An isoleucine near the target's C-terminus stands out at this site, with side chains from two of the starting binder's helices gathered around it. The target is a RecO N-terminal domain-containing protein (a DNA replication/recombination mediator) from a Flavobacteriales bacterium, and the binder is a 78-residue helical minibinder. None of these designs has been made or assayed, so every structure and outcome is a computed prediction.

Target sequence: MFTTTSGIVLKTYPFRDNKIIAKVYTEQCGLMSFIIQKNKSQSILSELLTIAEITYKNSASQSLTYIKEARVEYVYKSLTTNGDKIQSAIVLCEILNKCVNETNKKLYDFIIKSFIFLDRVKAVPNGFNNFFLLRFCDIIGIKPLKDNVDNVENMVLNMTEGCFTKNNPSEKNKFLVPRKESSEIYKLSLLNFSNLSNYTMDRHLEFRVFNYLISYVSLHVADLTNLKSVKIFKELVN

Starting binder: RKKRKLTPEEYVLYLRVLMKVMYSPPNEEIDEIEAKLPPKEYAKKLIERLEEHAEKNPEDAEGAEIAIEWLKDNFDID

The predicted pose of the binder on its target:
Amino acid sequence: MFTTTSGIVLKTYPFRDNKIIAKVYTEQCGLMSFIIQKNKSQSILSELLTIAEITYKNSASQSLTYIKEARVEYVYKSLTTNGDKIQSAIVLCEILNKCVNETNKKLYDFIIKSFIFLDRVKAVPNGFNNFFLLRFCDIIGIKPLKDNVDNVENMVLNMTEGCFTKNNPSEKNKFLVPRKESSEIYKLSLLNFSNLSNYTMDRHLEFRVFNYLISYVSLHVADLTNLKSVKIFKELVN
Amino acid sequence: RKKRKLTPEEYVLYLRVLMKVMYSPPNEEIDEIEAKLPPKEYAKKLIERLEEHAEKNPEDAEGAEIAIEWLKDNFDID
């Protein structure tokens, strides 16, 4: 029987006989690998980050799935023609490639909303990637917890415990995020898409916060310590 | 001083081709190996792949040339 799902293309590989394998995070079935032939319908899946409706024949015994047809569900306006948007998309795409697998409708909806937001904004909000990471953590159940007994200004994020804790001057624990970065992480955790554009952060602080959030996700979800995009873009920040 | 500023148009061309090459690796095994390389060594592999990409995809040749030049300058690659 044929099944139809929405999905977003996260990676492609060449395959024998002028075919492509597209790795697609789908709404209904999580991460799937589709074999793409060069025809009008299927060729849209050869483009990274394409948001498409995909019709395929279900085969329970196969890890690779041939498709009947695909159609674009969302046409990007400026995502691929604005350098800052492309750079953010590259980083987010790599994070997703390492972190997503199982079906999660809330996560799928957030991913789609995030790329549509990125496409539609006039300028990429300062801290957008950090916002994305924190909301990702929230959705999968590892959002840093705050004990409401202490003043936020005196707290630091303990990455292994997944919570904000009292700042200890003898800071020898490498899993404690310094106070300045911890404060920004807490502020980011309170944002939503409607107020994110009003948020500002120094560019160097933004990168330091990003590295701490990468470490946090690496401790709890998947190893992100060797992101290829970060290796290439790190020199641009500094 | 080898650094030049890319125009917004050049920046877009560079990033689009770079994204294609980074997210269309030859296979999953090579993709994982490259993730473990030091930054300069990964940049060298990207330069090789950009050269191959440009040969097979003439429409991306300008973006690939920009990306190669930028990678060489930023990572001190001859």

The isoleucine is target I232, surrounded by binder Y42, L46, W70, L71 and F75. The binder's first helix lies across target I86, I90 and F233, ending beside the strand that carries target K11, T12 and Y13. Its second helix brings acidic side chains to target K11, K23 and K228. Each trial mutates the template, meaning the best design so far, and is compared with it.

## Trial 1: D31N and A35I

D31->N and A35->I, both in helix 2, together score below the template. Binder D31 forms salt bridges with target K11 and K228, whereas the neutral asparagine keeps only a hydrogen bond to K228. Binder I35 leans against that same lysine and retains the backbone hydrogen bond to target K231. Removing a charge between lysines is a plausible cost, but the mutations are not tested separately. Neither is kept.

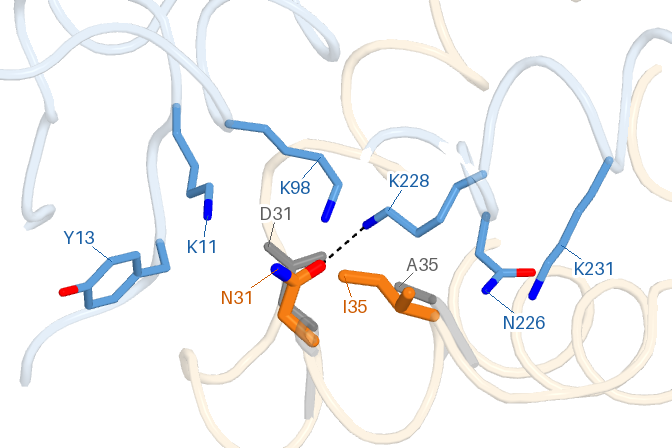
D31->N and A35->I near target K11, K228 and K231, with old side chains in gray, new ones in orange and target residues in blue. These views use one predicted model apiece and draw its polar contacts as dashes; the description keeps to bonds found in a majority of the models.

## Trial 2: F75Y

F75->Y, in helix 4, scores level with the template. The phenylalanine rests against target I232 and E235, and the tyrosine trades those contacts for a hydrogen bond to the backbone of target K231. Binder A35 and L37 meanwhile lose their backbone bonds to K231, so the new bond may simply offset what is lost. The template is unchanged.

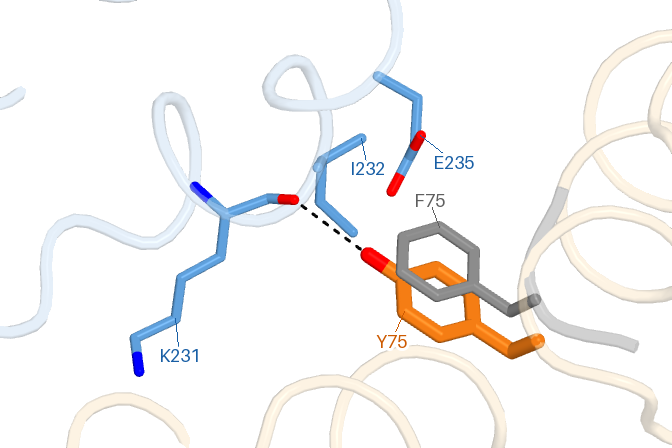
F75->Y beside target K231, I232 and E235.

## Trial 3: F75L

With F75->L, the design is expected to be a stronger binder. The leucine settles against target K231 in place of I232 and E235. Along helix 1, binder L15 now reaches target Q87 and M19 reaches I86, although D31 loses its salt bridge to target K228. Since both aromatic residues do less well, a smaller side chain here may let the binder seat more comfortably. L75 joins the template.

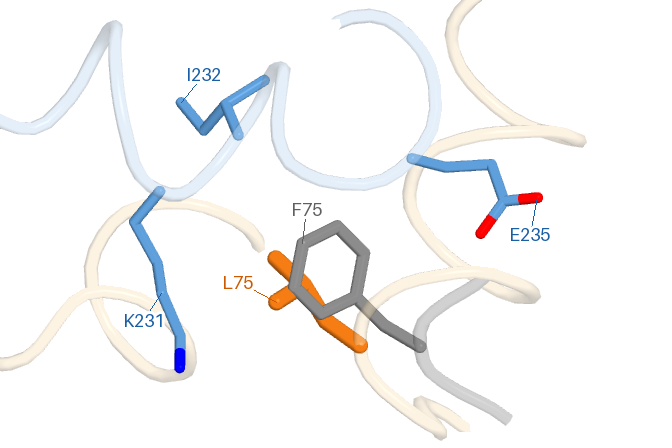
F75->L with target K231, I232 and E235.

## Trial 4: R16M

R16->M, in helix 1, scores below the template. The arginine lies against target I86, and the methionine touches both I86 and T80, while binder M19 loses its own contact with I86. Touching more of the target does not help here. The position may suit a polar side chain, though the contacts do not establish that. R16 stays.

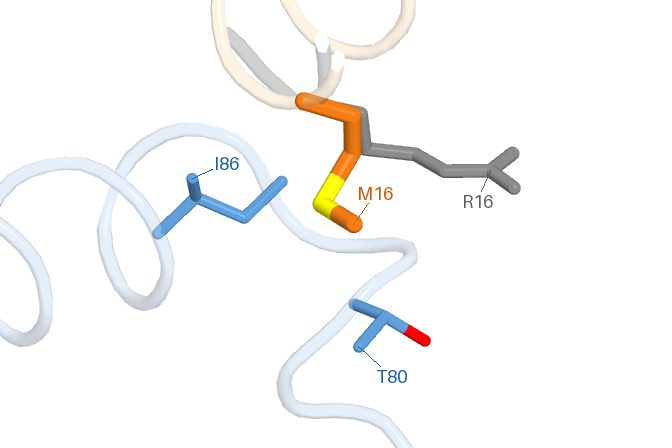
R16->M next to target T80 and I86.

## Trial 5: L46V

L46->V, in helix 3, gives a predicted weaker binder. The leucine only grazes target I232, and the shorter valine makes no consistent contact with the target. Farther away, binder M19, M22 and Y23 lose contacts with target I86, I90 and C93, respectively. This suggests that L46 helps support the binder's shape, beyond what its small direct contact offers. The leucine is retained.

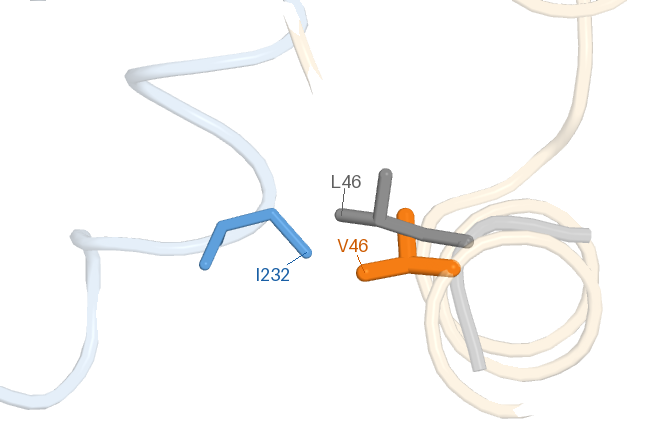
L46->V facing target I232.

## Trial 6: R16F and P38T

The pair R16->F and P38->T scores below the template. Binder F16 touches target T80 instead of I86, and M19 again loses I86. In the loop after helix 2, T38 gives up the proline's faint contact with target K228. The result resembles the earlier hydrophobic substitution at position 16, but losing the rigid proline could also be responsible. Both mutations are dropped.

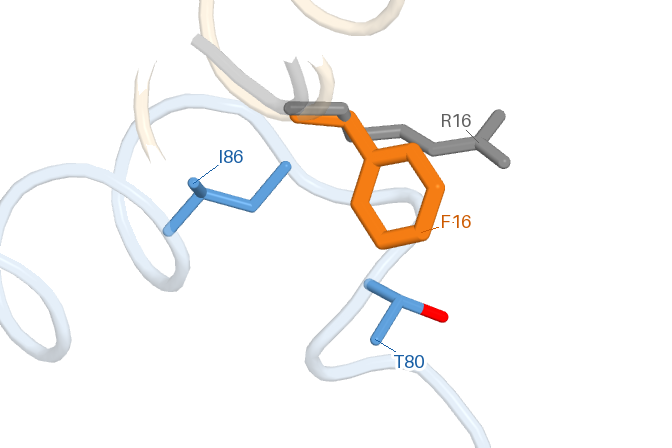
R16->F beside target T80 and I86.

## Trial 7: Y23L

Y23->L, at the end of helix 1, is expected to bind more strongly than the template. The tyrosine contacts target L48, I90, C93 and E94, and hydrogen bonds to the backbone of I90 and E94. The leucine keeps just L48 and C93, along with the backbone-to-backbone bond to target T12. Binder M22 gains a backbone bond to target K228, and D31 recovers its salt bridge there. A compact hydrophobic group seems to fit this pocket better, despite having fewer partners. L23 is carried forward.

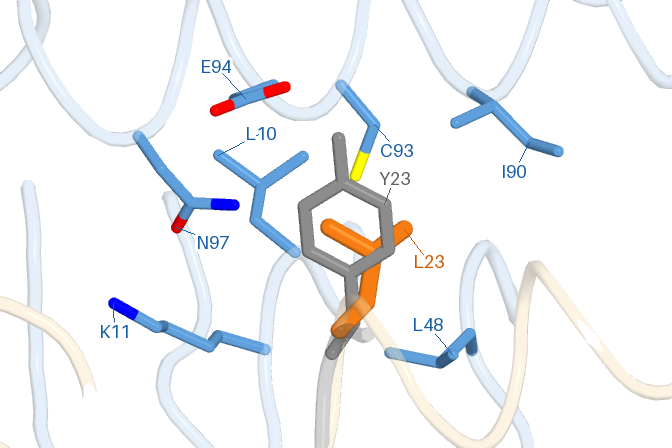
Y23->L among target L48, I90, C93 and E94.

## Trial 8: L23Q

L23->Q scores below the new template. The glutamine preserves the backbone bond to target T12 and the contact with L48, but exchanges the C93 contact for a hydrogen bond to target N97. That bond probably fails to repay the cost of placing an amide in a largely nonpolar pocket. Leucine, preferred over both polar-tipped alternatives, remains.

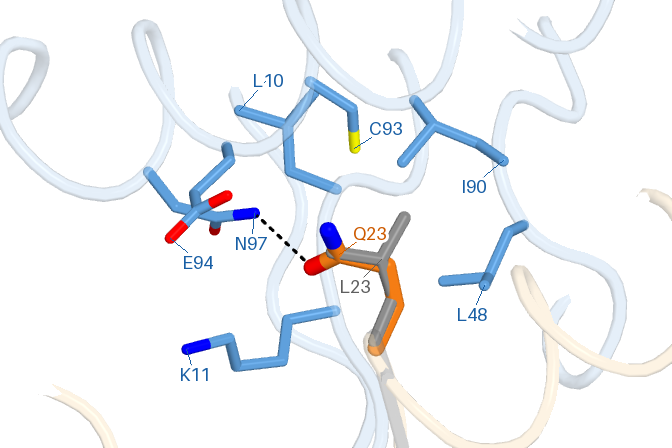
L23->Q among target L48, C93 and N97.

## Trial 9: P25D

P25->D, in the loop after helix 1, is expected to weaken binding. The proline nestles against target K11 and Y13, while the aspartate offers a backbone hydrogen bond to K11 and no salt bridge. Binder L23 also loses its backbone pairing with target T12, and E28 its contact with Y13. The proline likely both covers the strand and holds the loop in position, and it stays.

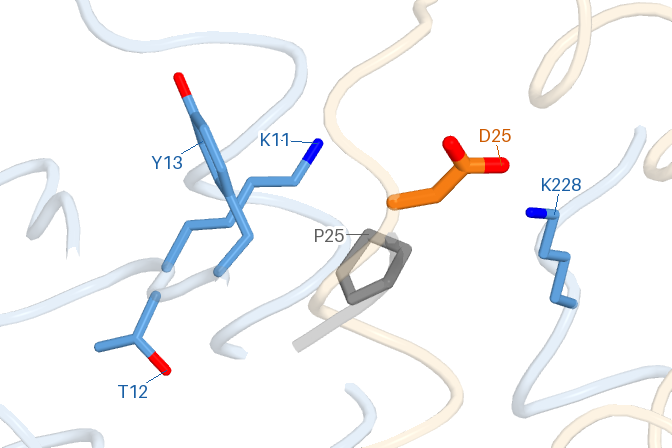
P25->D along target K11, T12 and Y13.

## Trial 10: L18W

The helix 1 mutation L18->W scores below the template. The leucine touches target F233, and the tryptophan spreads across S229, I232 and F233. At the same time, binder L46 loses I232 and M22 loses its backbone bond to target K228. The large ring appears to displace its neighbours, and it is not adopted.

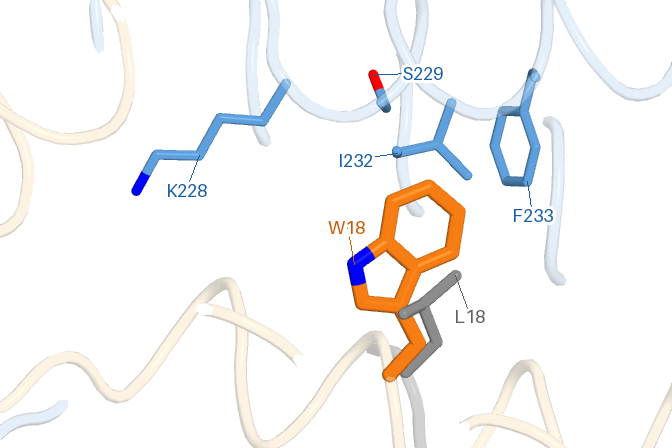
L18->W against target S229, I232 and F233.

## Trial 11: L18E

L18->E leaves predicted binding about the same. The glutamate only brushes target I232 and F233, while binder M22 picks up a contact with I232. The leucine's contact with F233 thus looks dispensable, and the position seems more sensitive to bulk than to charge. The template keeps L18.

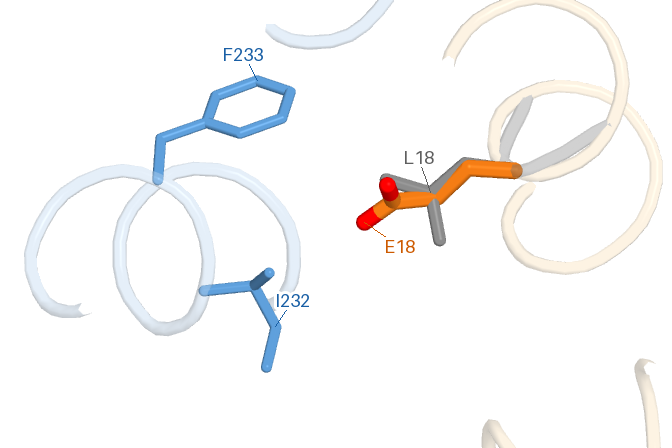
L18->E near target I232 and F233.

## Trial 12: V12E and L71V

Combining V12->E in helix 1 with L71->V in helix 4 yields an expected weaker binder. Binder V12 sits against target T81 and N82, but the glutamate keeps only T81. Shortening L71 removes its contact with target I232. Either loss could matter, and a new hydrogen bond from binder Y11 to target D84 does not make up the difference. Neither mutation goes forward.

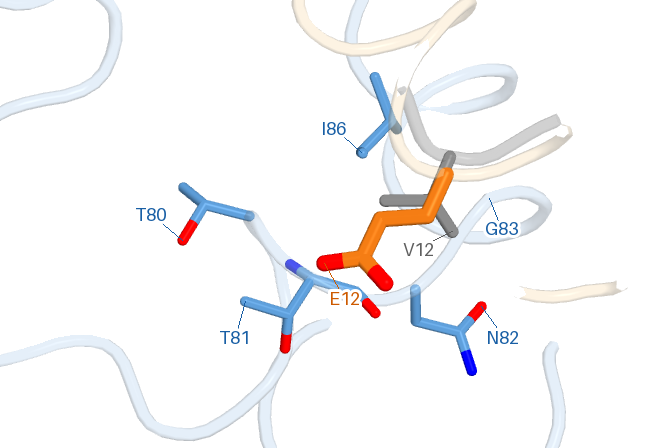
V12->E by target T81 and N82.

## Trial 13: A35T

A35->T scores about even with the template. The threonine touches target N226 where the alanine touches K228, and the backbone bond to target K231 persists. Binder E34 gains a backbone bond to K231 as well. The position accepts a small polar group without evident benefit, so alanine stays.

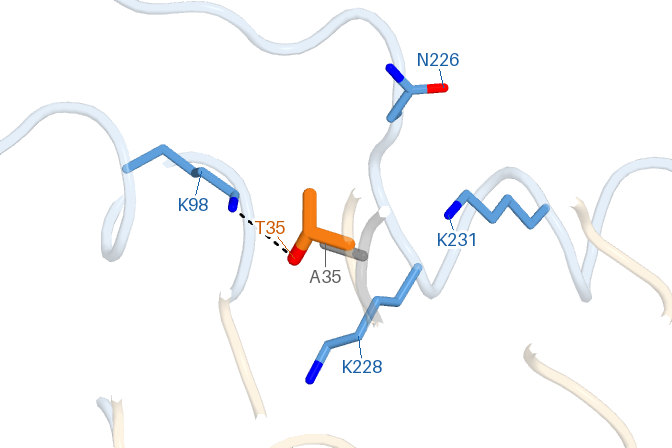
A35->T near target N226, K228 and K231.

## Trial 14: K2E and Y11R

Together, K2->E and Y11->R score above the template. In helix 1, binder R11 preserves the tyrosine's contact with target G83 and hydrogen bond to Q87, and adds a salt bridge to target D84. Binder L18 loses its contact with F233. Position 2, in the N-terminal tail, has no lasting target contact before or after. The salt bridge is the likelier explanation, but an effect of the tail's charge reversal cannot be excluded. Both mutations enter the template.

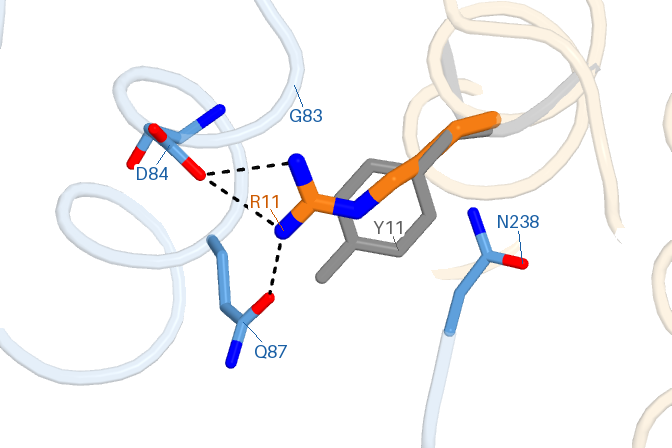
Y11->R with target G83, D84 and Q87.

## Trial 15: L6I

L6->I makes no appreciable difference to predicted binding. This tail leucine forms a backbone hydrogen bond with target N238, which the isoleucine does not maintain. Binder P25 and L46 also lose contacts with target Y13 and I232. The contacts do not explain why these losses are tolerated, though a bond between flexible chain ends may be worth little. L6 is kept.

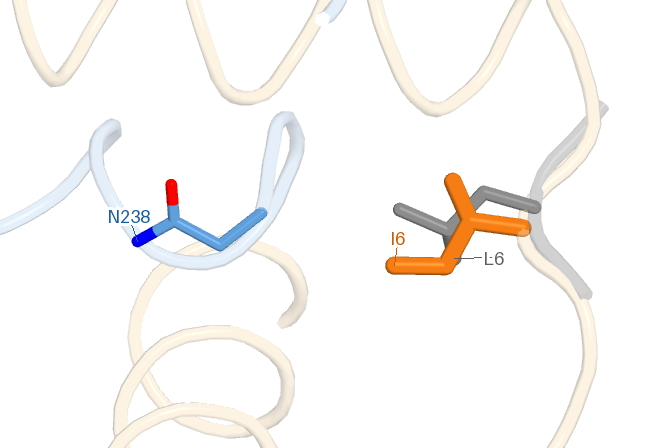
L6->I near target N238.

## Trial 16: R16H

R16->H scores on a par with the template. The arginine now hydrogen bonds to the backbone of target T80, while the histidine only skims T80 and I86, so that bond appears unnecessary. Histidine's tolerance fits a preference for polar residues here, although methionine and phenylalanine were tried on an earlier template. R16 remains.

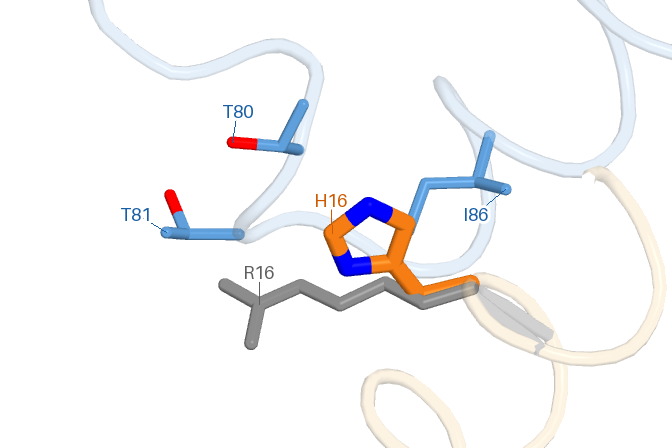
R16->H near target T80 and I86.

## Trial 17: L71E

With L71->E, the design is expected to bind about as well as the template. The leucine touches target I232 and L236, and the glutamate keeps I232, presumably through the nonpolar stretch of its side chain. Valine loses that contact, so reach may matter more than hydrophobicity, though valine was only tried alongside V12->E. The template retains leucine.

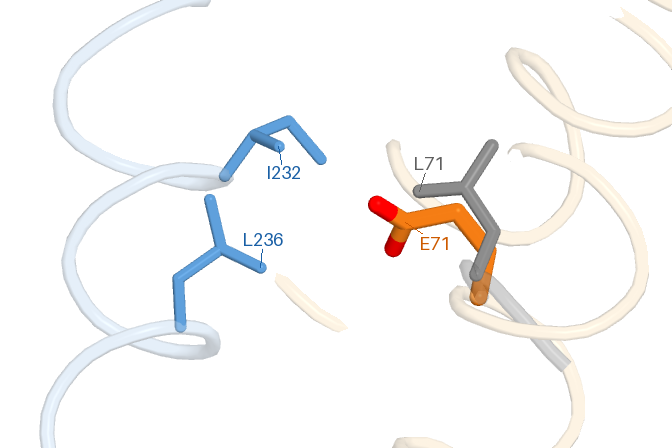
L71->E beside target I232 and L236.

## Trial 18: E34M

E34->M, in helix 2, scores much the same as the template. The glutamate's backbone bond to target K231 disappears, and the methionine finds no stable partner. Binder Y42 gains a contact with K231, while E28 loses its salt bridge to target K23. Position 34 seems peripheral, and the mutation is not kept.

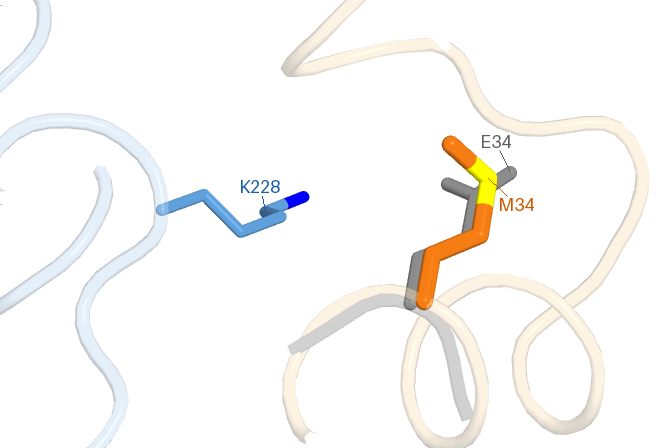
E34->M near target K228.

## The final design

The best design is the one from trial 14, carrying K2->E, Y11->R, Y23->L and F75->L. It scores far above the starting binder, and its interface is predicted with confidence.

Final binder: REKRKLTPEERVLYLRVLMKVMLSPPNEEIDEIEAKLPPKEYAKKLIERLEEHAEKNPEDAEGAEIAIEWLKDNLDID

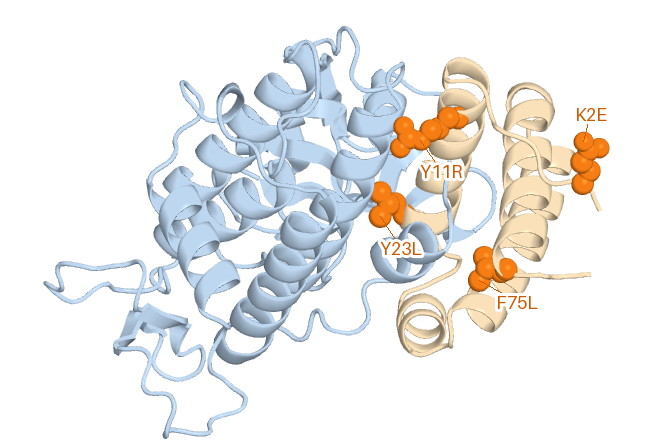
The final complex, with the target in pale blue, the binder in pale orange and side chains that differ from the start as orange spheres.

## What the target wants

The predictions favor a hydrophobic helix face with polar partners at either end. Binder L15, M19 and M22 cover target I86, I90, F233 and I232, though these binder positions were never varied. At one end, arginine at binder position 11 pairs with target D84 and Q87, a choice tested only together with K2->E. At the other, position 23 does best as a leucine against target L48 and C93. Its backbone bonds to target T12, and binder P25 covers the neighbouring K11 and Y13.

Acidic residues at binder positions 28 and 31 complement target K11, K23 and K228, although individual salt bridges come and go without deciding the outcome. Around the target's C-terminal helix, binder Y42, L46, W70 and L71 form a hydrophobic cradle for I232 and L236, and leucine is favored over an aromatic ring at position 75. Binder positions 6, 18, 34, 35 and 71 each tolerate a substitution, as does position 16 with histidine.

The predictions argue against tryptophan at binder position 18, a hydrophobic replacement at 16, glutamine at 23, aspartate at 25 and a shortened side chain at 46. At this site they favor side chains that fit without disturbing their neighbours, even over those that touch more of the target.